Student: The target is the ribonuclease VapC: MPSEKIDCFLDTNVLIYAASERKSRDARWTTIAERLVHDTLFGTTGQVMAELVAVARRKQLVADESLDRWLIFLGTCPSVPVDEVYVRAGLECARRYKIGYYDAALLAAADRLGAPIFYTEDLNHNQVYGSVRAVNPFL

The starting design is an 80-residue minibinder: RSIEEYREEIAELEAEIEPLEAIFLEVIKELEKQPHSSPEGRKLYREAIDLLLMMKDPRLQILEDEDEIEALLGDGSDSN

In silico complex, binder last:
Amino acid sequence: MPSEKIDCFLDTNVLIYAASERKSRDARWTTIAERLVHDTLFGTTGQVMAELVAVARRKQLVADESLDRWLIFLGTCPSVPVDEVYVRAGLECARRYKIGYYDAALLAAADRLGAPIFYTEDLNHNQVYGSVRAVNPFL
Amino acid sequence: RSIEEYREEIAELEAEIEPLEAIFLEVIKELEKQPHSSPEGRKLYREAIDLLLMMKDPRLQILEDEDEIEALLGDGSDSN
């Protein structure tokens, strides 16, 4: 692995909570997400960036100017390109662990980057998938 | 609150964000020059995040309060 050592991989929902400019009913989740983004060197992928843009714009959570700045930052993060290899790895992961494709693709990307932790609310808390442990940070 | 008052509030907010954005772009430029895992890289990473969080734009909150969002969107434009 020629990449730098990273602390974790963050699911799109974590970035959505951290970036959201609308007042949240659950400020605790926003605080947790902001701390994760602030305190960890995390990996990402174009799938996460695309999902962030799509959800944030559709739900009017983040102004476009702010999205531009988040994308500039995310572009500096360790990342996995979204190509045929990425998609095939995601599908293989989905079959192996019997999980949805999109979560599987992110899990596979986390593994390729050497992230020991994948922060997500959508998988079983503390379940290990190969070398990656899924952790729900909002519990 | 009138449309002019909303526009004035947005303009003031943009003026507050402009200098922070300039600093943010300089931090990004420095971050790109070194490993993110180095002590300096991690410091720059945290500074970039601090600036992103400081620049959170409350215009969505301003427009979301009550019927102001509906009034502004009711001009027939839908970009979502």

Where do they meet?

Tutor: Two binder helices cover a helical target patch formed by Arg69, Trp70, Ile72, Phe73 and Thr76. The second also reaches the target's Glu34 and His38 and its loop around Glu21 and Arg22. All structures and binding effects here are computed rather than measured. Each variant is compared with the parent sequence, meaning the best design so far.

Student: What does Lys56→Asn do in the binder's second helix?

Tutor: Computed binding drops sharply. Lys56 forms a salt bridge with target Glu34 and hydrogen bonds to the backbone of target Ala18 and Ser20. The variant has no reliable pose, but asparagine, short and neutral, probably cannot replace those links.

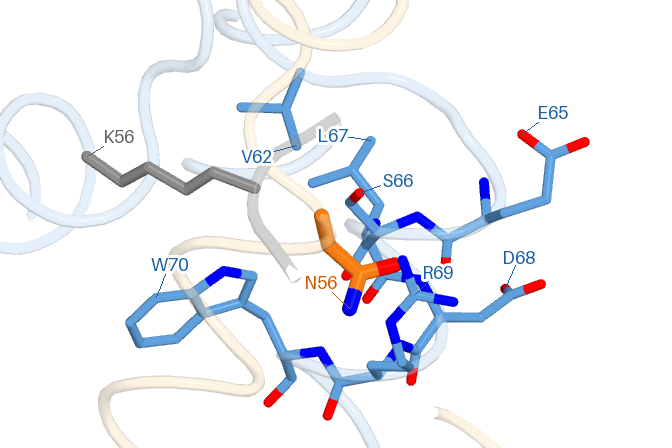
Lys56→Asn overlaid on the parent pose, with the old side chain gray, the new one orange, and target residues including Glu65, Arg69 and Trp70 blue. Throughout, dashed lines are the polar contacts of just the one model drawn; some don't hold up in repeat predictions, and the text doesn't count them.

Student: And Tyr45→Ile, on the same helix?

Tutor: That makes a much poorer predicted binder, with no dependable placement. Tyr45 lies against target Leu41 and Phe73 and hydrogen bonds to the backbone of Thr40 and Phe42. Isoleucine branches close to its own backbone, which may fit badly here.

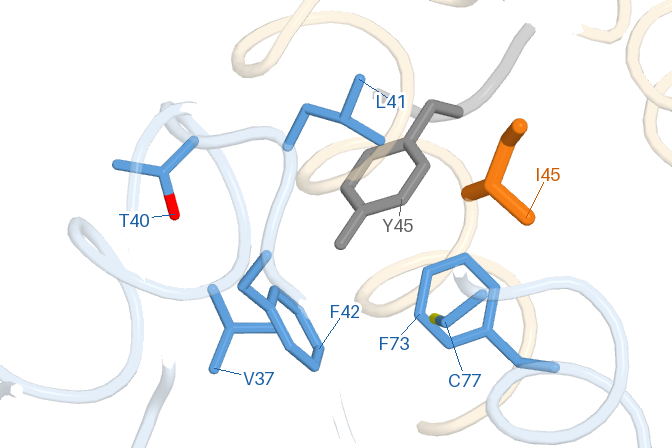
Tyr45→Ile overlaid on the parent pose, near target Thr40, Phe42 and Phe73.

Student: What about Leu25→Met in the first helix?

Tutor: Computed binding holds steady, so leucine stays. Methionine rests against target Ile72, which leucine only grazes, while binder Phe24 loses its contact with target Phe73.

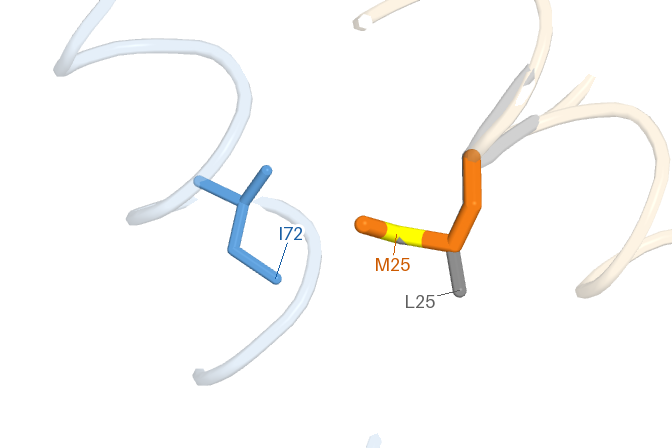
Leu25→Met beside target Ile72.

Student: How does Glu64→Asp fare, farther along the second helix?

Tutor: The modelled interface deteriorates severely. Glu64 forms a salt bridge with target Arg22, whereas the variant cannot be placed with confidence. Aspartate keeps the charge with less reach, but the contacts do not explain so large a loss.

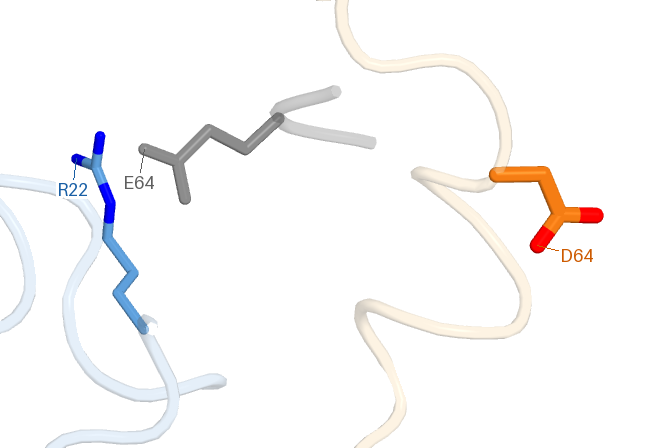
Glu64→Asp overlaid on the parent pose, beside target Arg22.

Student: Suppose Ser37→Glu in the connecting loop comes with Leu60→His and Gln61→Tyr in the second helix?

Tutor: Computed binding goes far down, leaving the pose uncertain. In the parent, Ser37 only skims the target, Leu60 touches target Val62, and Gln61 hydrogen bonds to the backbone of target Lys23. No single mutation can be blamed.

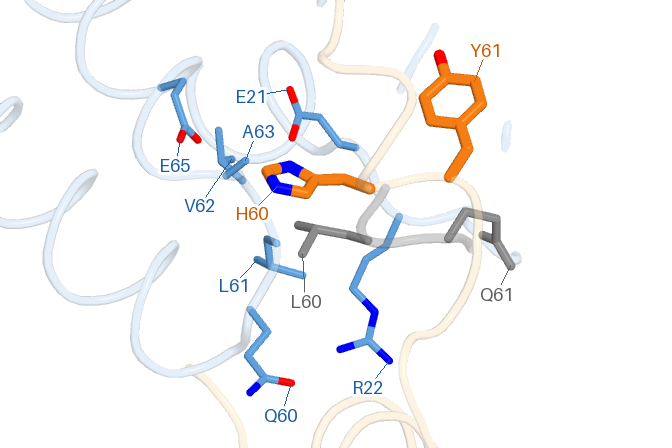
Gln61→Tyr and Leu60→His overlaid on the parent pose, near target Glu21, Arg22 and Val62.

Student: What does reversing a charge with Glu64→Lys do?

Tutor: Predicted binding is about the same, and the parent stays. Lys64 pairs with target Glu21, while binder Asp65 and Glu68 take over the pairing with target Arg22. Those neighbours plausibly compensate for the lost salt bridge.

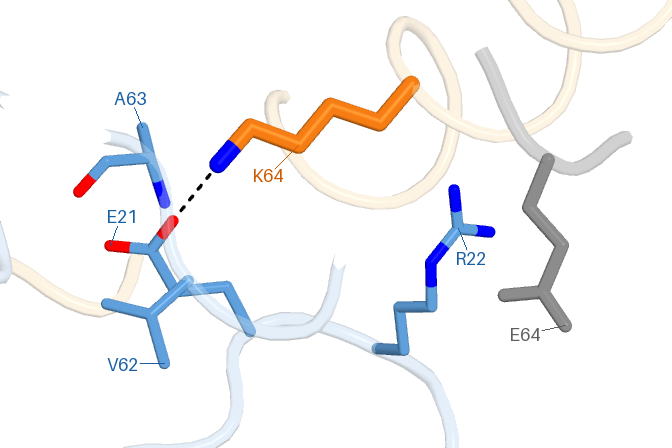
Glu64→Lys near target Glu21 and Arg22, with the parent overlaid on the variant's pose.

Student: And Arg46→Gln in the second helix?

Tutor: This is a better predicted binder and becomes the parent sequence. Both side chains lie against target His38, but the pose shifts: binder Arg59 gains a salt bridge to target Glu21, and binder Glu64 loses its bridge to target Arg22. The benefit may come from that repositioning.

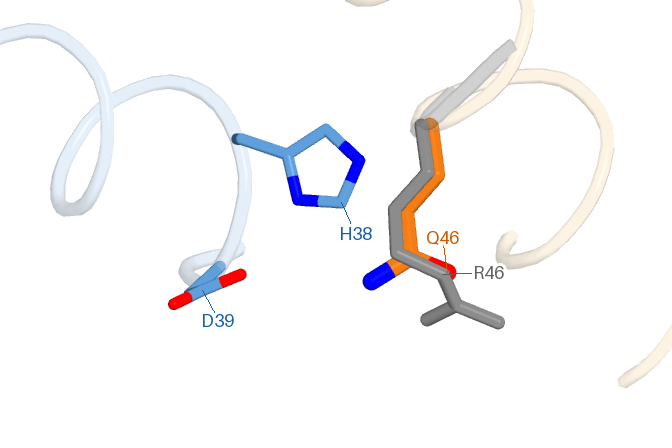
Arg46→Gln beside target His38 and Asp39.

Student: What happens with Ala48→Tyr, Lys56→Val and Asp67→Trp together on that helix?

Tutor: The modelled interface deteriorates greatly, and no trustworthy pose emerges. Ala48 sits against target Phe73, where tyrosine might be crowded, while Lys56 and Asp67 pair with target Glu34 and Arg22, respectively. Losing the lysine could be enough, given the asparagine variant, but the effects are not separated.

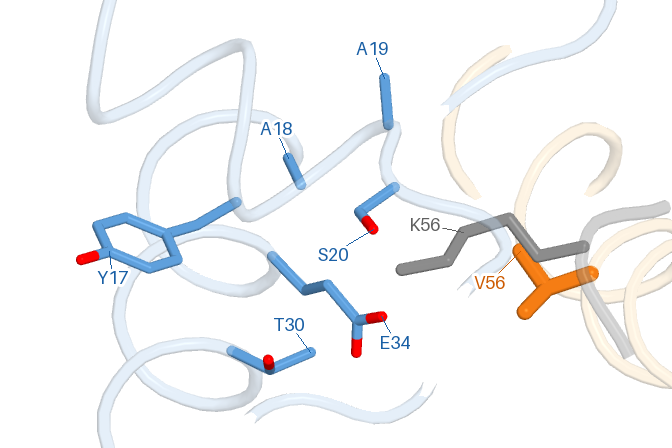
Lys56→Val overlaid on the parent pose, near target Ala18, Ser20 and Glu34.

Student: How about Tyr45→Leu, Asp50→Asn and Glu64→Gln?

Tutor: Computed binding hardly moves, so none is kept. Leu45 still contacts target Leu41 and Phe73 but lacks tyrosine's hydrogen bond. Asn50 loses the hydrogen bond to target His38, and Gln64 a salt bridge to target Lys23. Leucine may suit this helical position better than isoleucine, though the accompanying mutations blur the comparison.

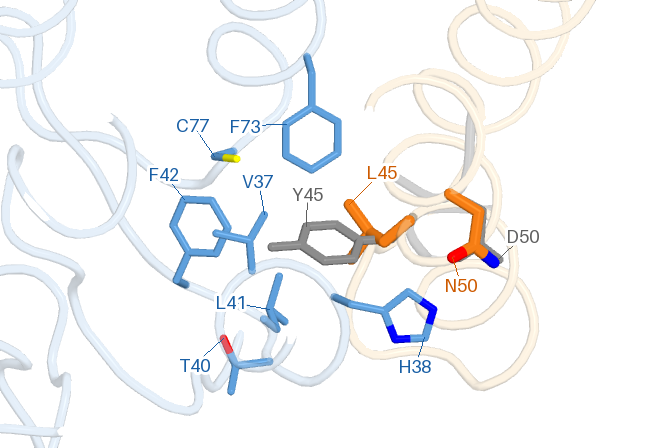
Tyr45→Leu and Asp50→Asn near target His38, Leu41 and Phe73.

Student: What does Leu31→Lys do in the first helix?

Tutor: The variant is a comparable predicted binder and is not carried forward. Lysine keeps leucine's contact with target Thr76 and adds hydrogen bonds to its side chain and backbone. Such bonds compete with water, which may cancel their benefit.

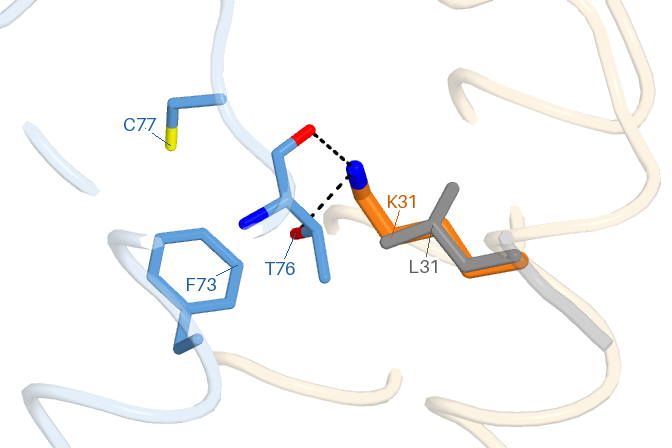
Leu31→Lys near target Phe73, Thr76 and Cys77.

Student: And Glu21→Gln, also in the binder's first helix?

Tutor: Computed binding falls steeply, with no convincing pose. Binder Glu21 forms a salt bridge with target Arg69. Glutamine is nearly the same size but neutral, suggesting that the negative charge is what matters.

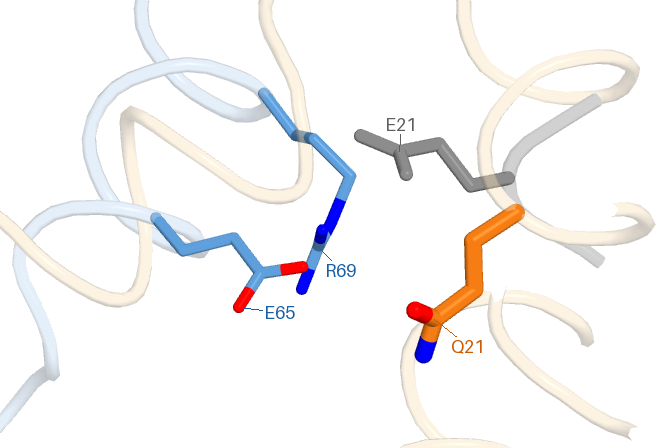
Binder Glu21→Gln overlaid on the parent pose, near target Glu65 and Arg69.

Student: What about Ser37→Asn in the loop?

Tutor: The modelled interface is about as good as before, so serine stays. Serine's backbone hydrogen bonds to target Glu4, whereas asparagine bonds to the backbone of target Lys5 and touches Leu41. It looks like an even exchange.

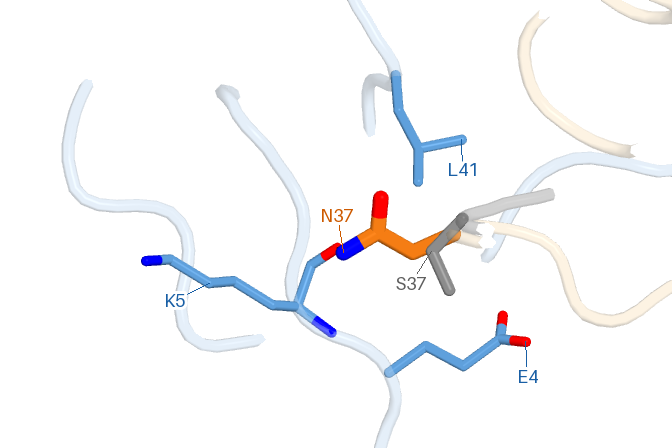
Ser37→Asn near target Glu4, Lys5 and Leu41.

Student: How do Ile49→Met, Arg59→Trp and Asp67→Ser fare in the second helix?

Tutor: Together they give a poorer predicted binder. Met49 keeps isoleucine's contacts with target Val37, His38, Trp70 and Phe73. Trp59 exchanges a salt bridge to target Glu21 for packing against Glu65, Ser66 and Arg69, and Ser67 loses the bridge to target Arg22. Some packing elsewhere also disappears, so the cause remains unresolved.

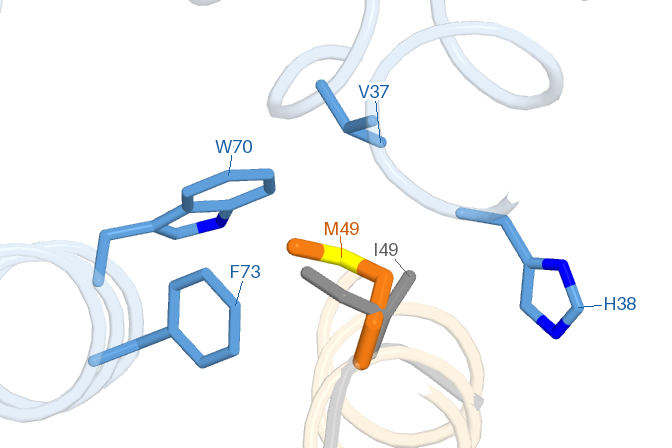
Ile49→Met among target Val37, His38, Trp70 and Phe73.

Student: And Leu60→Lys on the same helix?

Tutor: Computed binding goes up, making this the parent sequence. Leu60 lies against target Lys23, while Lys60 lies against target Glu21. A positive side chain probably suits that acidic neighbour, although no salt bridge is predicted.

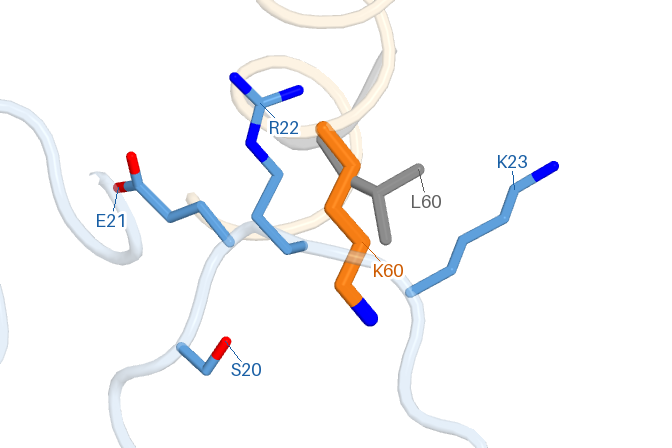
Leu60→Lys near target Glu21, Arg22 and Lys23.

Student: What comes of combining Ser37→Gly, Tyr45→His and Arg59→Met?

Tutor: The modelled interface improves, and all three enter the parent sequence. His45 keeps tyrosine's contacts with target Phe42 and Phe73 and hydrogen bonds to the backbone of Val37 as well as Thr40. Met59 lies along target Glu21 and Glu65 without arginine's salt bridges, and Gly37 gives up a backbone bond to target Glu4. Histidine's extra bond may help, but the credit belongs to the group.

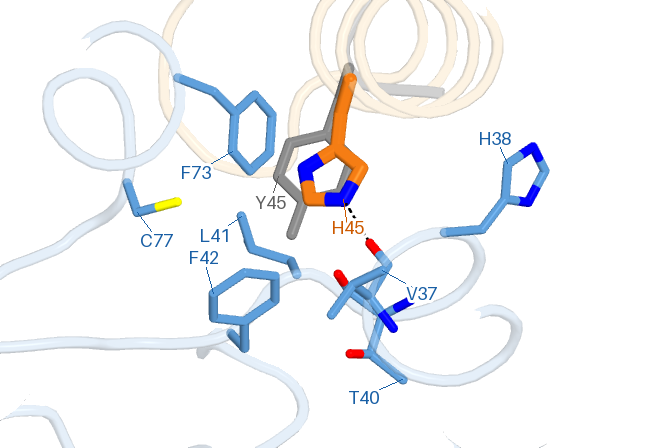
Tyr45→His near target Val37, Thr40, Phe42 and Phe73.

Student: What does Phe24→Leu do in the first helix?

Tutor: There is little change in computed binding, and phenylalanine stays. Leucine touches target Arg69 but no longer reaches Ile72 or Phe73. Binder Leu31 picks up a contact with target Phe73, perhaps making up the difference.

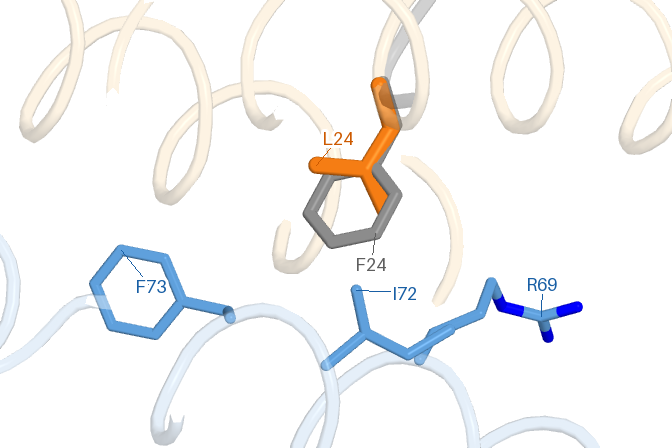
Phe24→Leu near target Arg69, Ile72 and Phe73.

Student: And Ile49→His?

Tutor: It is a similar predicted binder, so the parent stands. Histidine keeps the contacts with target Val37, His38 and Phe73, trading Trp70 for Glu34. The position apparently borders enough polar surface to accept a polar ring.

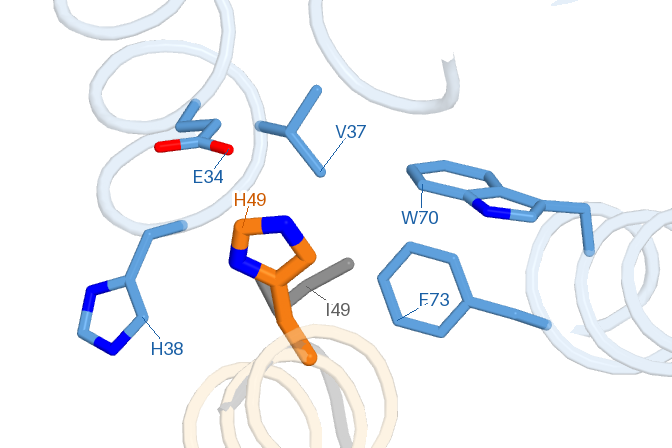
Ile49→His among target Glu34, Val37, His38, Trp70 and Phe73.

Student: How about Asp50→Thr next door?

Tutor: Computed binding stays level, and aspartate remains. Both side chains hydrogen bond to target His38, so a negative charge seems unnecessary here.

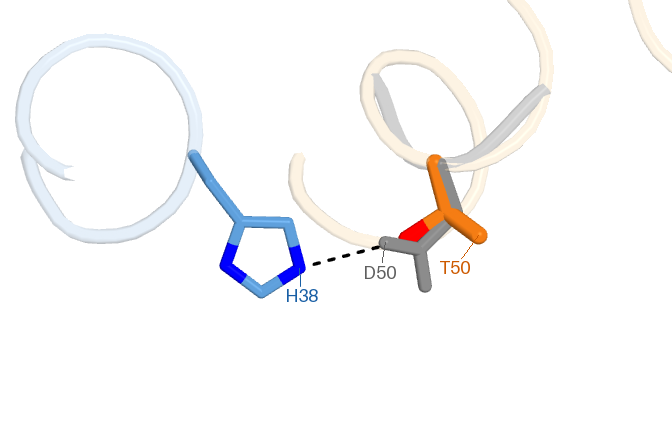
Asp50→Thr beside target His38.

Student: What happens with Glu64→Gly?

Tutor: The modelled interface is essentially unaffected, and the mutation is not kept. In this parent, Glu64 only brushes target Arg22, as does glycine, so there is presumably little to lose.

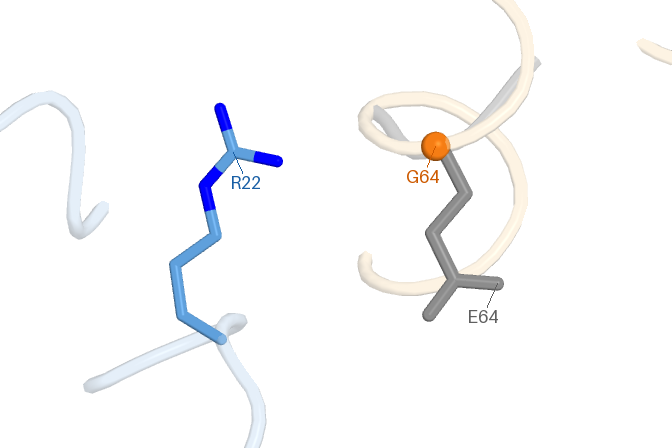
Glu64→Gly beside target Arg22.

Student: Which design comes out best overall?

Tutor: The one carrying Ser37→Gly, Tyr45→His, Arg46→Gln, Arg59→Met and Leu60→Lys, which is a far better predicted binder than the start.

Its sequence is: RSIEEYREEIAELEAEIEPLEAIFLEVIKELEKQPHGSPEGRKLHQEAIDLLLMMKDPMKQILEDEDEIEALLGDGSDSN

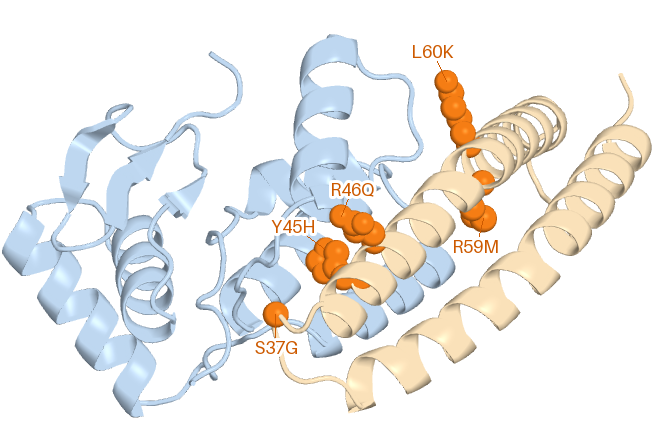
The whole final complex, with the target pale blue, the binder pale orange, and side chains that differ from the start as orange spheres.

Student: So what does this target want from a binder?

Tutor: The predictions favor two charged anchors on the binder: Glu21 facing target Arg69, and Lys56 reaching target Glu34 and the backbone of Ala18 and Ser20. Binder Phe24, Ile28, Ala48, Ile49 and Leu52 cover the hydrophobic patch around target Phe73, with some latitude at 24 and 49.

At binder position 45, they favor a ring that both packs and hydrogen bonds to the target backbone, as histidine and tyrosine do, though leucine is tolerated in one combination. They also favor glutamine over arginine at 46, beside target His38, and lysine over leucine at 60, beside target Glu21. Gly37 and Met59 are supported only together with His45.

They argue against neutralizing binder position 21, placing a short neutral residue at 56, or putting isoleucine at 45. Positions 25, 31 and 50 accept the alternatives tried, and 64 accepts several, with aspartate the one to avoid.